The target is a UspA domain protein from Thermincola.

Target sequence: MFKKILVPVDGSGCSFKALQKAAAIAEKFAGELTVMHVTVIPPVLISGFGTEMVVPHPVIANLEKEANEILRKARELLGSLPCNTVVKSGHPAGEILKEAQNSYDLIVIGSRGMGEIKGFLLGSVSDRVAHHAKCPVMIVH

Starting binder: QVPDYRPGEPIVIPEDADFVVIVPSQVDEVVRDMRAVGYELLPRVRYPDEDRTRLIFRELPNQ

Co-folded model of the target and the binder:
Amino acid sequence: MFKKILVPVDGSGCSFKALQKAAAIAEKFAGELTVMHVTVIPPVLISGFGTEMVVPHPVIANLEKEANEILRKARELLGSLPCNTVVKSGHPAGEILKEAQNSYDLIVIGSRGMGEIKGFLLGSVSDRVAHHAKCPVMIVH
Amino acid sequence: QVPDYRPGEPIVIPEDADFVVIVPSQVDEVVRDMRAVGYELLPRVRYPDEDRTRLIFRELPNQ
């Protein structure tokens, strides 16, 4: 069991703690590790007038740079341990659950994500994933 | 310490646990395999209408 492991990372300390635990699990079970990041494109506000939704090139470039930095830090934490990488755009919980349908036996996720308020027990993404996934979900604090 | 999940309550990770695993099925297999690699299952309570099992693990000391 635990031969195909999915680890969503968003750059938070919790997500990197989850990654380190997932790496230990992958070594113990000789499992394949997949690191996943979901890019969230901020919605363009429309002030009651119909306009094209435009995402400026600098915003897209910055989001790509952030994703690459997060994956670079993930690679550093994993050392020589092999991993696959997956990058998606959309709602984090939705994209994670969609990816999990690709025959994963374990999701390892941090209890909280980027920007979540200190003092909450479980963040919105990890809570939704834990309640809807069809495989075991390991929550790391 | 919260030893298990109650319906309608948020998922809680006890301070003395390494992690919690939320399991939709195959609970016995998960417990067996986690124990085999050095994790101790902490006591839990399963409520009758819960569709998922909360398993709380702690890493055993190295020997």
């Amino acid at each position: 069991m635990f031969k195909k492991i999915l680890v969503p990372v968003d750059g938070s300390g919790c997500s990197f703690k989850a990654l380190q635990k997932a790496a230990a699990i992958a070594e113990k079970f000789a499992g394949e590790l997949t690191v996943m990041h979901v890019t969230v494109i901020p919605p363009v506000l429309i002030s009651g007038f119909g306009t094209e939704m435009v995402v400026p090139h600098p915003v897209i470039a910055n989001l790509e740079k952030e994703a690459n930095e997060i994956l670079r830090k993930a690679r550093e934490l994993l050392g020589s341990l092999p991993c696959n990488t997956v990058v998606k755009s959309g709602h984090p919980a939705g994209e994670i659950l969609k990816e999990a349908q690709n025959s994963y036996d374990l999701i390892v996720i941090g209890s909280r994500g980027m920007g979540e308020i200190k003092g909450f027990l479980l963040g919105s993404v990890s809570d939704r994933v834990a309640h809807h996934a069809k495989c075991p979900v390991m929550i790391v604090h | 310490q919260v030893p298990d999940y109650r319906p309608g309550e948020p998922i809680v990770i006890p301070e003395d646990a390494d992690f919690v695993v939320i399991v939709p099925s195959q609970v016995d297999e998960v417990v067996r395999d986690m124990r085999a690699v050095g994790y101790e299952l902490l006591p839990r309570v399963r409520y009758p209408d819960e569709d998922r099992t909360r398993l709380i693990f702690r890493e055993l000391p190295n020997q």

Every structure and outcome below is a computed prediction, and none has been checked by experiment.

What happens when the binder receives p.Ile22Val, p.Asp33Asn, p.Phe57Leu and p.Asn62Pro?

Prediction: The design ranks higher and becomes the current lead. The pose shifts, and the backbone hydrogen bonds to target Ile139 and Val137 pass from positions 20 and 22 of the binder's first strand to Phe19 and Val21. Val22 now rests on target Pro136, helical Asn33 reaches target Phe2, and Leu57 in the third strand meets target Met138. Pro62 makes no lasting contact. No single replacement can take the credit.

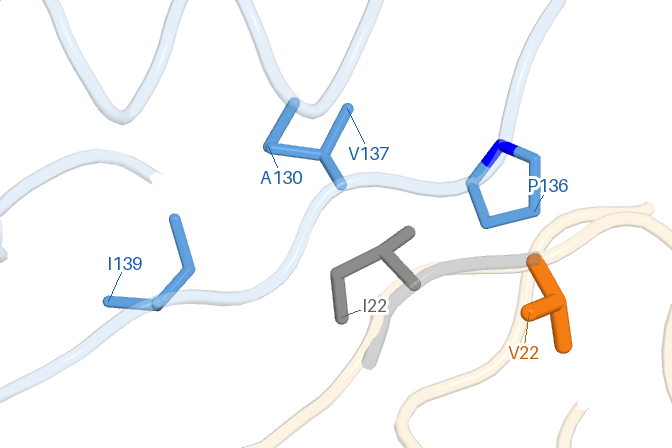
Position 22 in p.Ile22Val, with the old side chain gray, the new one orange, and target Ala130, Pro136, Val137 and Ile139 blue. Only one of the repeated predictions is pictured each time, with dashes for its possible hydrogen bonds; the discussion ignores those that don't recur across predictions.

How does the current lead respond to p.Ala17Ser, p.Gln26His, p.Met34Thr and p.Arg52Tyr?

Prediction: The variant scores far below it. The binder's loop residue Arg52 hydrogen-bonds to the backbone of target His131 and Ala133, whereas tyrosine engages only His131. In the helix, His26 loses the bond to target Lys134, and the shorter Thr34 loses target Met138. Any of these losses may contribute.

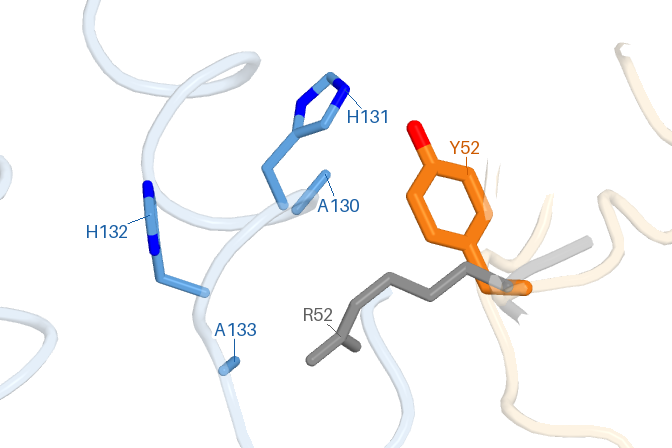
Replacement p.Arg52Tyr beside target Ala130, His131, His132 and Ala133.

What about p.Asp18Ser, p.Phe19Ile, p.Tyr47Glu and p.Glu50Gln?

Prediction: The set is expected to be neutral. Ser18 gives up a salt bridge to target Lys21, and positions 47 and 50 draw away from target His131. Ile19 loses the ring's packing but keeps the backbone bond to target Ile139. The contacts do not explain why so much loss is tolerated.

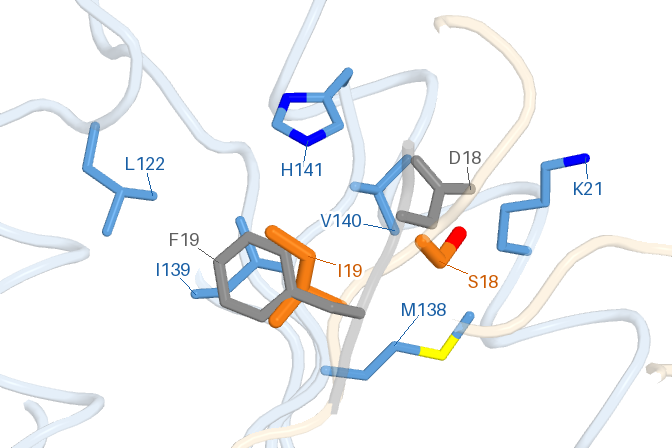
Replacements p.Phe19Ile and p.Asp18Ser near target Lys21, Leu122 and Met138 through His141.

What does p.Val21Asp do in the first strand?

Prediction: It is predicted to destabilize the complex. The backbone bond to target Val137 survives, but packing against target Ala130 goes. A carboxylate is costly to remove from water, and probably suits this spot less than the nonpolar, strand-favoring valine.

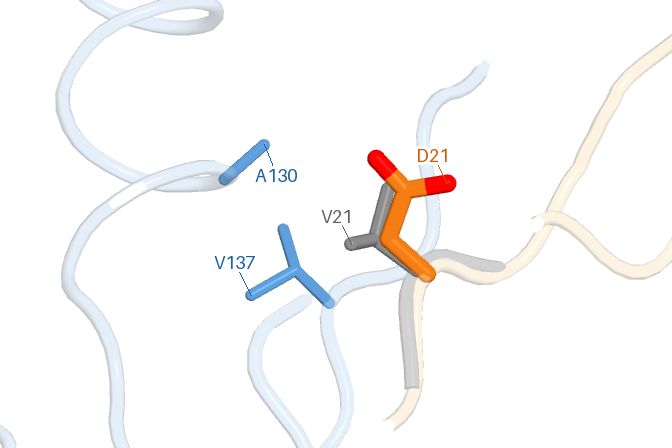
Replacement p.Val21Asp with target Ala130 and Val137.

How does the loop replacement p.Glu50Ile fare?

Prediction: It scores above the current lead and is carried forward. Glutamate only grazes target His131, while isoleucine packs against it, and binder Arg52 gains a bond to the backbone of target Ala130. A nonpolar side chain plausibly covers the histidine ring better and settles the loop.

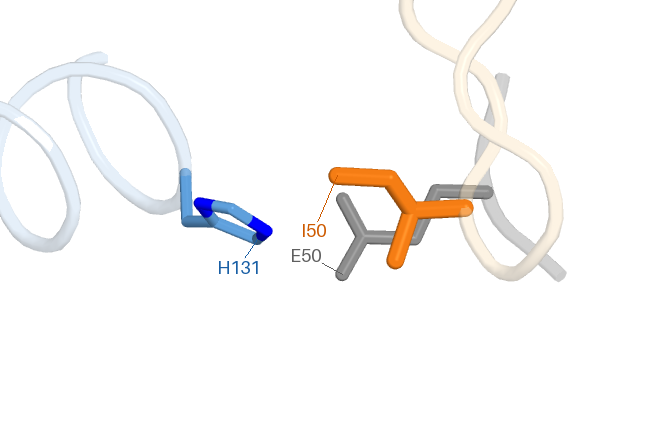
Replacement p.Glu50Ile beside target His131.

What follows from p.Asp28Pro in the helix?

Prediction: It is expected to hurt badly. Neither residue holds a contact with the target. Proline lacks the backbone hydrogen a helix uses, so distortion is a likely cause, consistent with contacts changing elsewhere, such as binder Val20 leaving target Pro136.

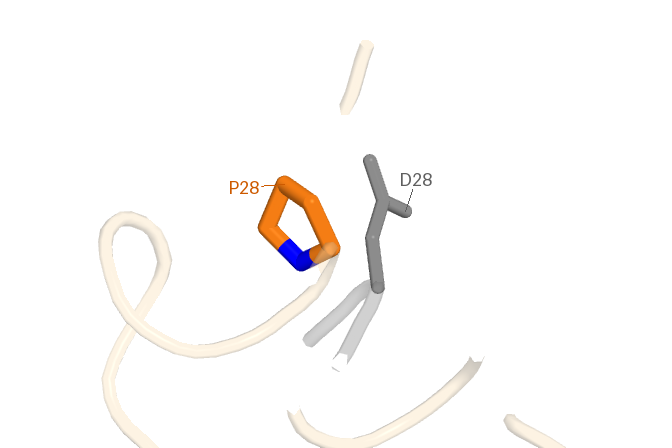
Replacement p.Asp28Pro, with no target residue close enough to draw.

And next door, p.Glu29Asp?

Prediction: The design ranks about level with the current lead. The shorter acid loses a hydrogen bond to the backbone of target Met1, which suggests that this bond contributes little.

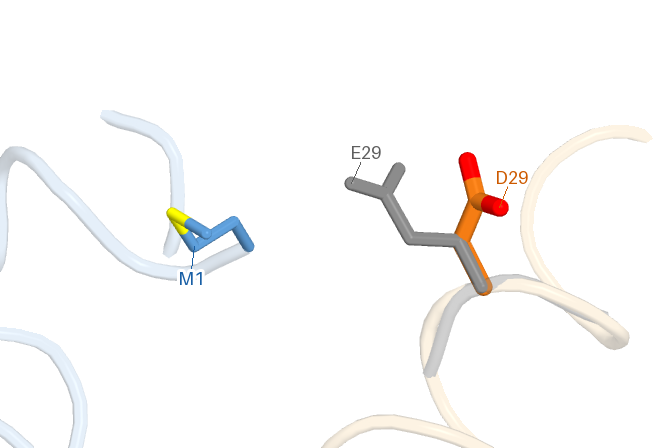
Replacement p.Glu29Asp near target Met1.

Where does a round of p.Asp16His, p.Gln26Met, p.Tyr39Phe and p.Arg52Leu land?

Prediction: It ranks far lower. Leu52 still touches target His131, but its side chain cannot hydrogen-bond to the backbone of target Ala130, His131 and Ala133. Met26 likewise loses the bond to target Lys134, and His16 only brushes target His141. These losses apparently outweigh the new contact between Phe39 and target Lys28.

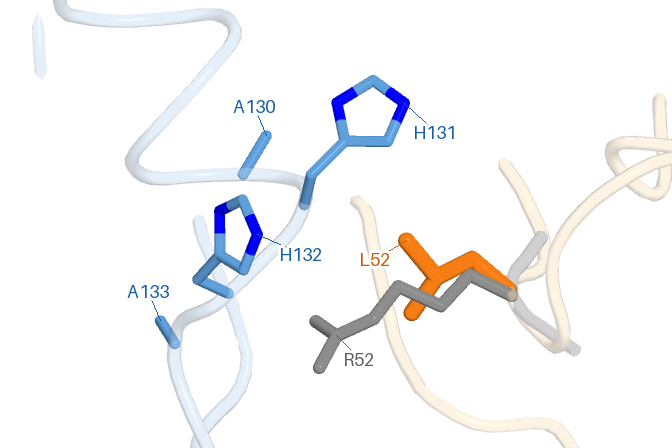
Replacement p.Arg52Leu with target Ala130 through Ala133.

What comes of p.Asp16Ser, p.Asn33Ser, p.Met34Phe and p.Ala36Arg?

Prediction: The combination is predicted to be strongly deleterious. Yet Ser16 adds a bond to target His141, Ser33 reaches target Met1, and Phe34 reaches target Leu106. Arg36 trades a backbone bond to target Lys28 for contact with target Phe29. The rigid ring at 34 may fit less well than flexible methionine, but the contacts offer no clear explanation.

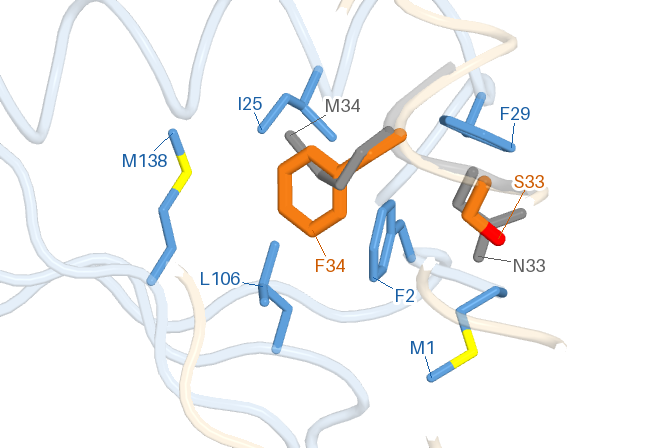
Replacements p.Met34Phe and p.Asn33Ser among target Met1, Phe2, Ile25, Phe29, Leu106 and Met138.

How do p.Gln26Ala, p.Glu29Arg, p.Ile50Glu and p.Arg52Leu perform together?

Prediction: They score far below the current lead. Ala26 and Arg29 lose steady contact with the target, and Leu52 again forfeits arginine's hydrogen bonds. Glu50 bonds to target His131, but that seems insufficient compensation.

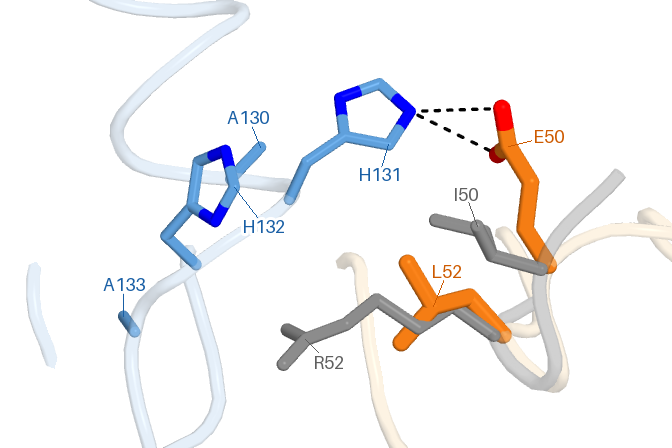
Replacements p.Arg52Leu and p.Ile50Glu beside target Ala130 through Ala133.

What is the effect of p.Glu15Arg, p.Asp16Ser, p.Glu29Met and p.Ala36His?

Prediction: The ranking hardly moves. Arg15 stays at the fringe, and Ser16 keeps contact with target His141. Met29 and His36 exchange hydrogen bonds for packing on target Phe2 and Phe29, respectively. Ser16 and the lost bond to target Lys28 thus look like weak explanations for the drop in the Phe34 round.

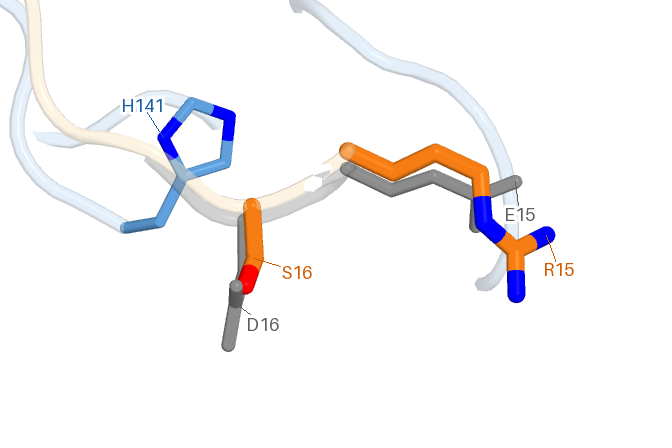
Replacements p.Glu15Arg and p.Asp16Ser near target His141.

What does p.Glu15Ser do alone?

Prediction: It is predicted to be neutral. Both side chains merely skim target His141, and serine also skims target Leu121, so this loop position seems to have little at stake.

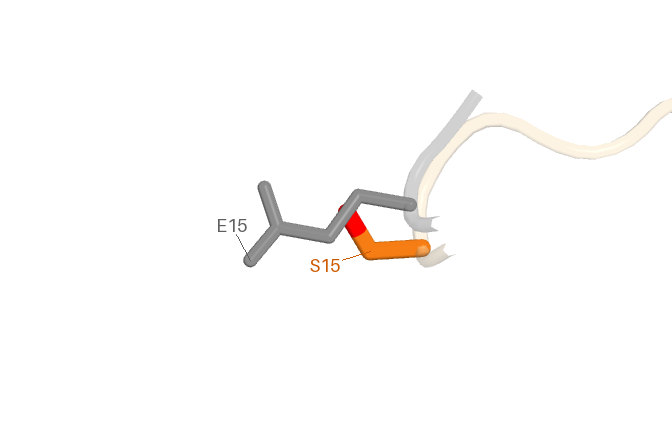
Replacement p.Glu15Ser, with no target residue within drawing range.

How about p.Phe19Met, p.Glu29Phe, p.Val30Tyr and p.Arg52Leu?

Prediction: This set is predicted to destabilize the complex severely. The binder cannot be placed reliably, so its new contacts are unknown. In the current lead, Phe19 lies against target Leu122, Ile139 and His141, and Val30 against target Phe2 and Pro136. Disturbing both while removing the hydrogen bonds of binder Glu29 and Arg52 may leave too few anchors.

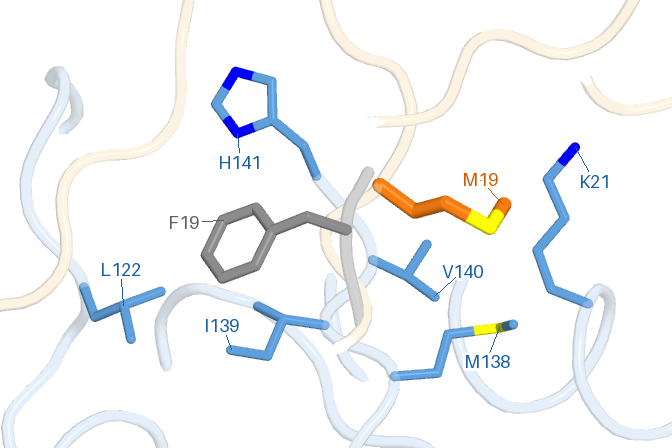
Replacement p.Phe19Met with target Lys21, Leu122 and Met138 through His141.

What if the round brings p.Glu15Pro, p.Val20Gly, p.Met34Lys and p.Arg52Leu?

Prediction: The design ranks far lower, again without a trustworthy placement. Binder Val20 and Met34 normally share target Met138. Glycine removes one side chain from that nonpolar patch and lysine brings a charge to it, which probably compounds the loss of arginine.

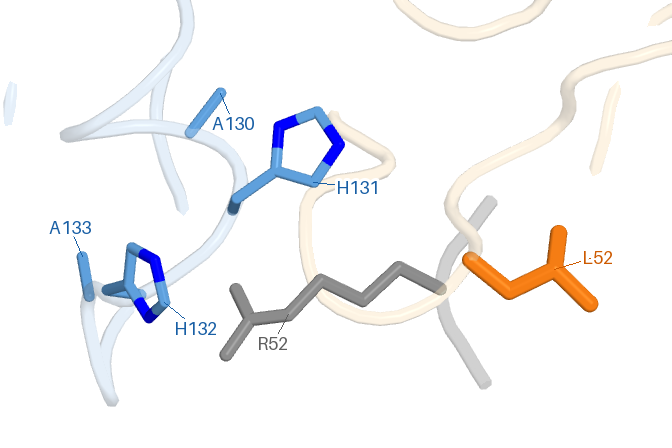
Replacement p.Arg52Leu, overlaid on the earlier design's pose, with target Ala130 through Ala133.

How does p.Arg54Met play out in the third strand?

Prediction: It is expected to hurt greatly. Neither side chain steadily touches the target, yet binder Asp16 and Ala17 lose their contacts with target His141, and Phe19 leaves target Leu122. Arg54 may support the binder's own structure, though direct contacts cannot establish that.

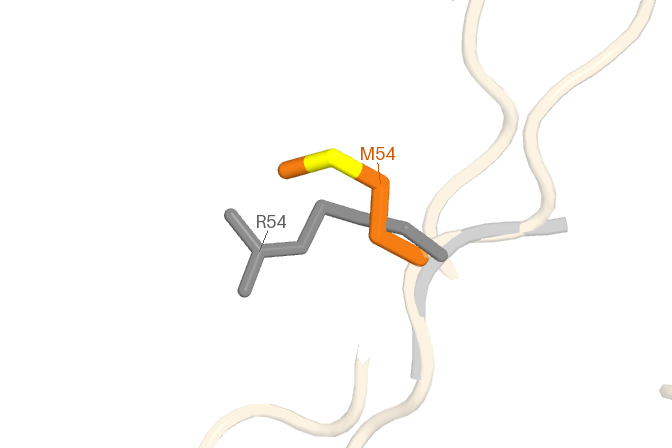
Replacement p.Arg54Met, with no target residue near enough to show.

What happens when p.Asn33Asp restores the starting residue?

Prediction: It scores on a par with the current lead, which keeps Asn33. Aspartate retains the packing on target Phe2 and Phe29 and adds a bond to the backbone of target Met1. The first round's gain therefore probably owes more to its other replacements.

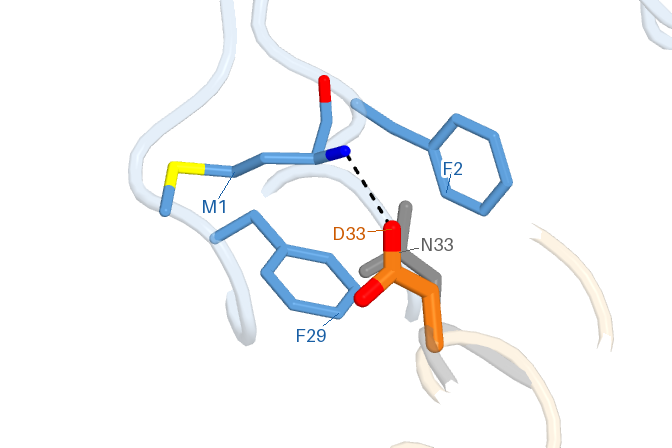
Replacement p.Asn33Asp with target Met1, Phe2 and Phe29.

And p.Glu15Arg by itself?

Prediction: It is expected to make little difference. Arginine swaps a glancing contact with target His141 for a hydrogen bond to the backbone of target Gly119. Such a peripheral bond may offer little over bonding to water.

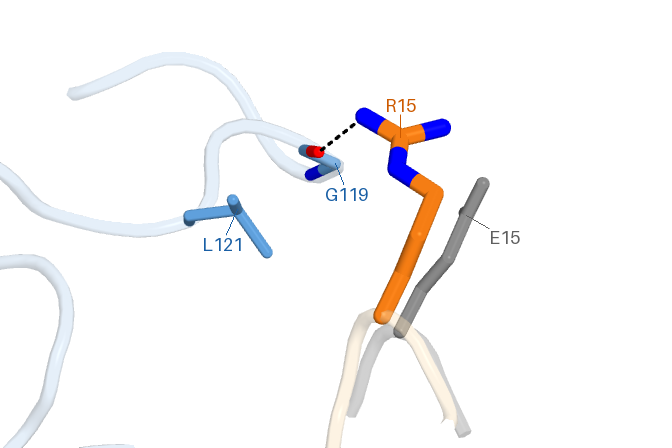
Replacement p.Glu15Arg near target Gly119 and Leu121.

What results from p.Val20Trp, p.Gln26Met, p.Ala36Trp and p.Arg52Gln?

Prediction: The set is predicted to be highly deleterious. Trp20 extends to target Phe2 and Leu106, and Trp36 leans on target Phe29, but the hydrogen bonds from binder positions 26, 36 and 52 disappear. Glutamine, though polar, is shorter than arginine and uncharged, and scarcely reaches target Ala130, His131 and Ala133. Added bulk does not appear to repay these losses.

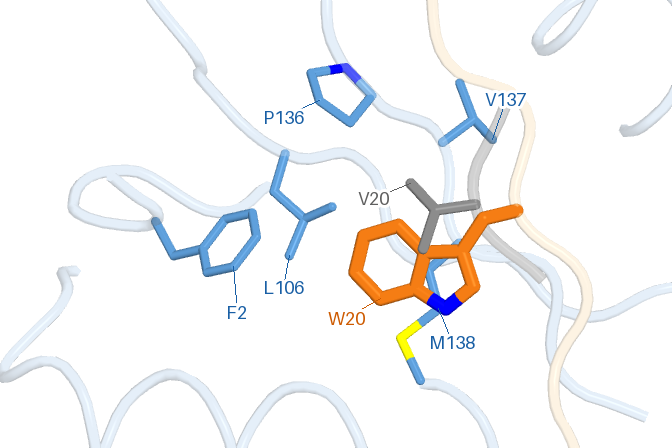
Replacement p.Val20Trp among target Phe2, Leu106, Pro136, Val137 and Met138.

The best design overall carries p.Ile22Val, p.Asp33Asn, p.Glu50Ile, p.Phe57Leu and p.Asn62Pro. It ranks far higher than the start, and its interface is confidently predicted.

Final binder: QVPDYRPGEPIVIPEDADFVVVVPSQVDEVVRNMRAVGYELLPRVRYPDIDRTRLILRELPPQ

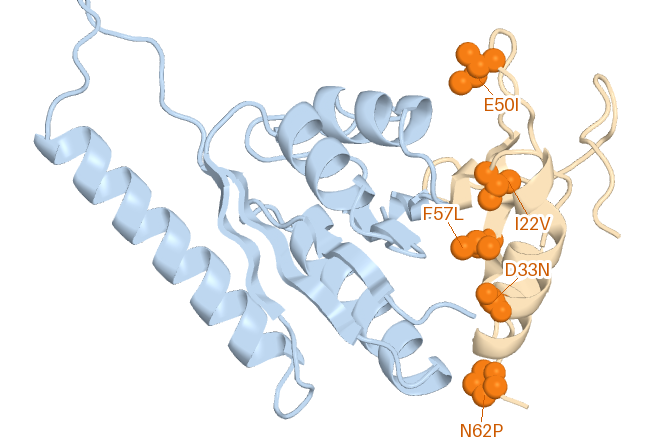
The whole final complex, with the target pale blue, the binder pale orange and the side chains that differ from the start as orange spheres.

What, then, does this target want from a binder? The predictions favor a strand that pairs with target Ile139 and Val137 through binder positions 19 and 21, with compact nonpolar side chains at 20 to 22. Beside it, they favor a helix whose Val30, Met34 and Val37 cover the hydrophobic surface of target Phe2, Ile25, Phe29, Pro136 and Met138.

Near target His131, they favor nonpolar isoleucine at binder position 50 and a long hydrogen-bond donor, arginine, at 52, with Gln26 bonding to the target backbone nearby. Every round that replaces Arg52, Gln26 or Met34 ranks far lower, although none of these residues is ever changed alone. Binder positions 15 and 29 appear more forgiving.

The predictions argue against an acid at binder position 21, proline at 28 and methionine in place of Arg54, even though the latter two sites make no steady contact with the target. Nor do they reward extra aromatic bulk at 20 or 34 in the combinations tried.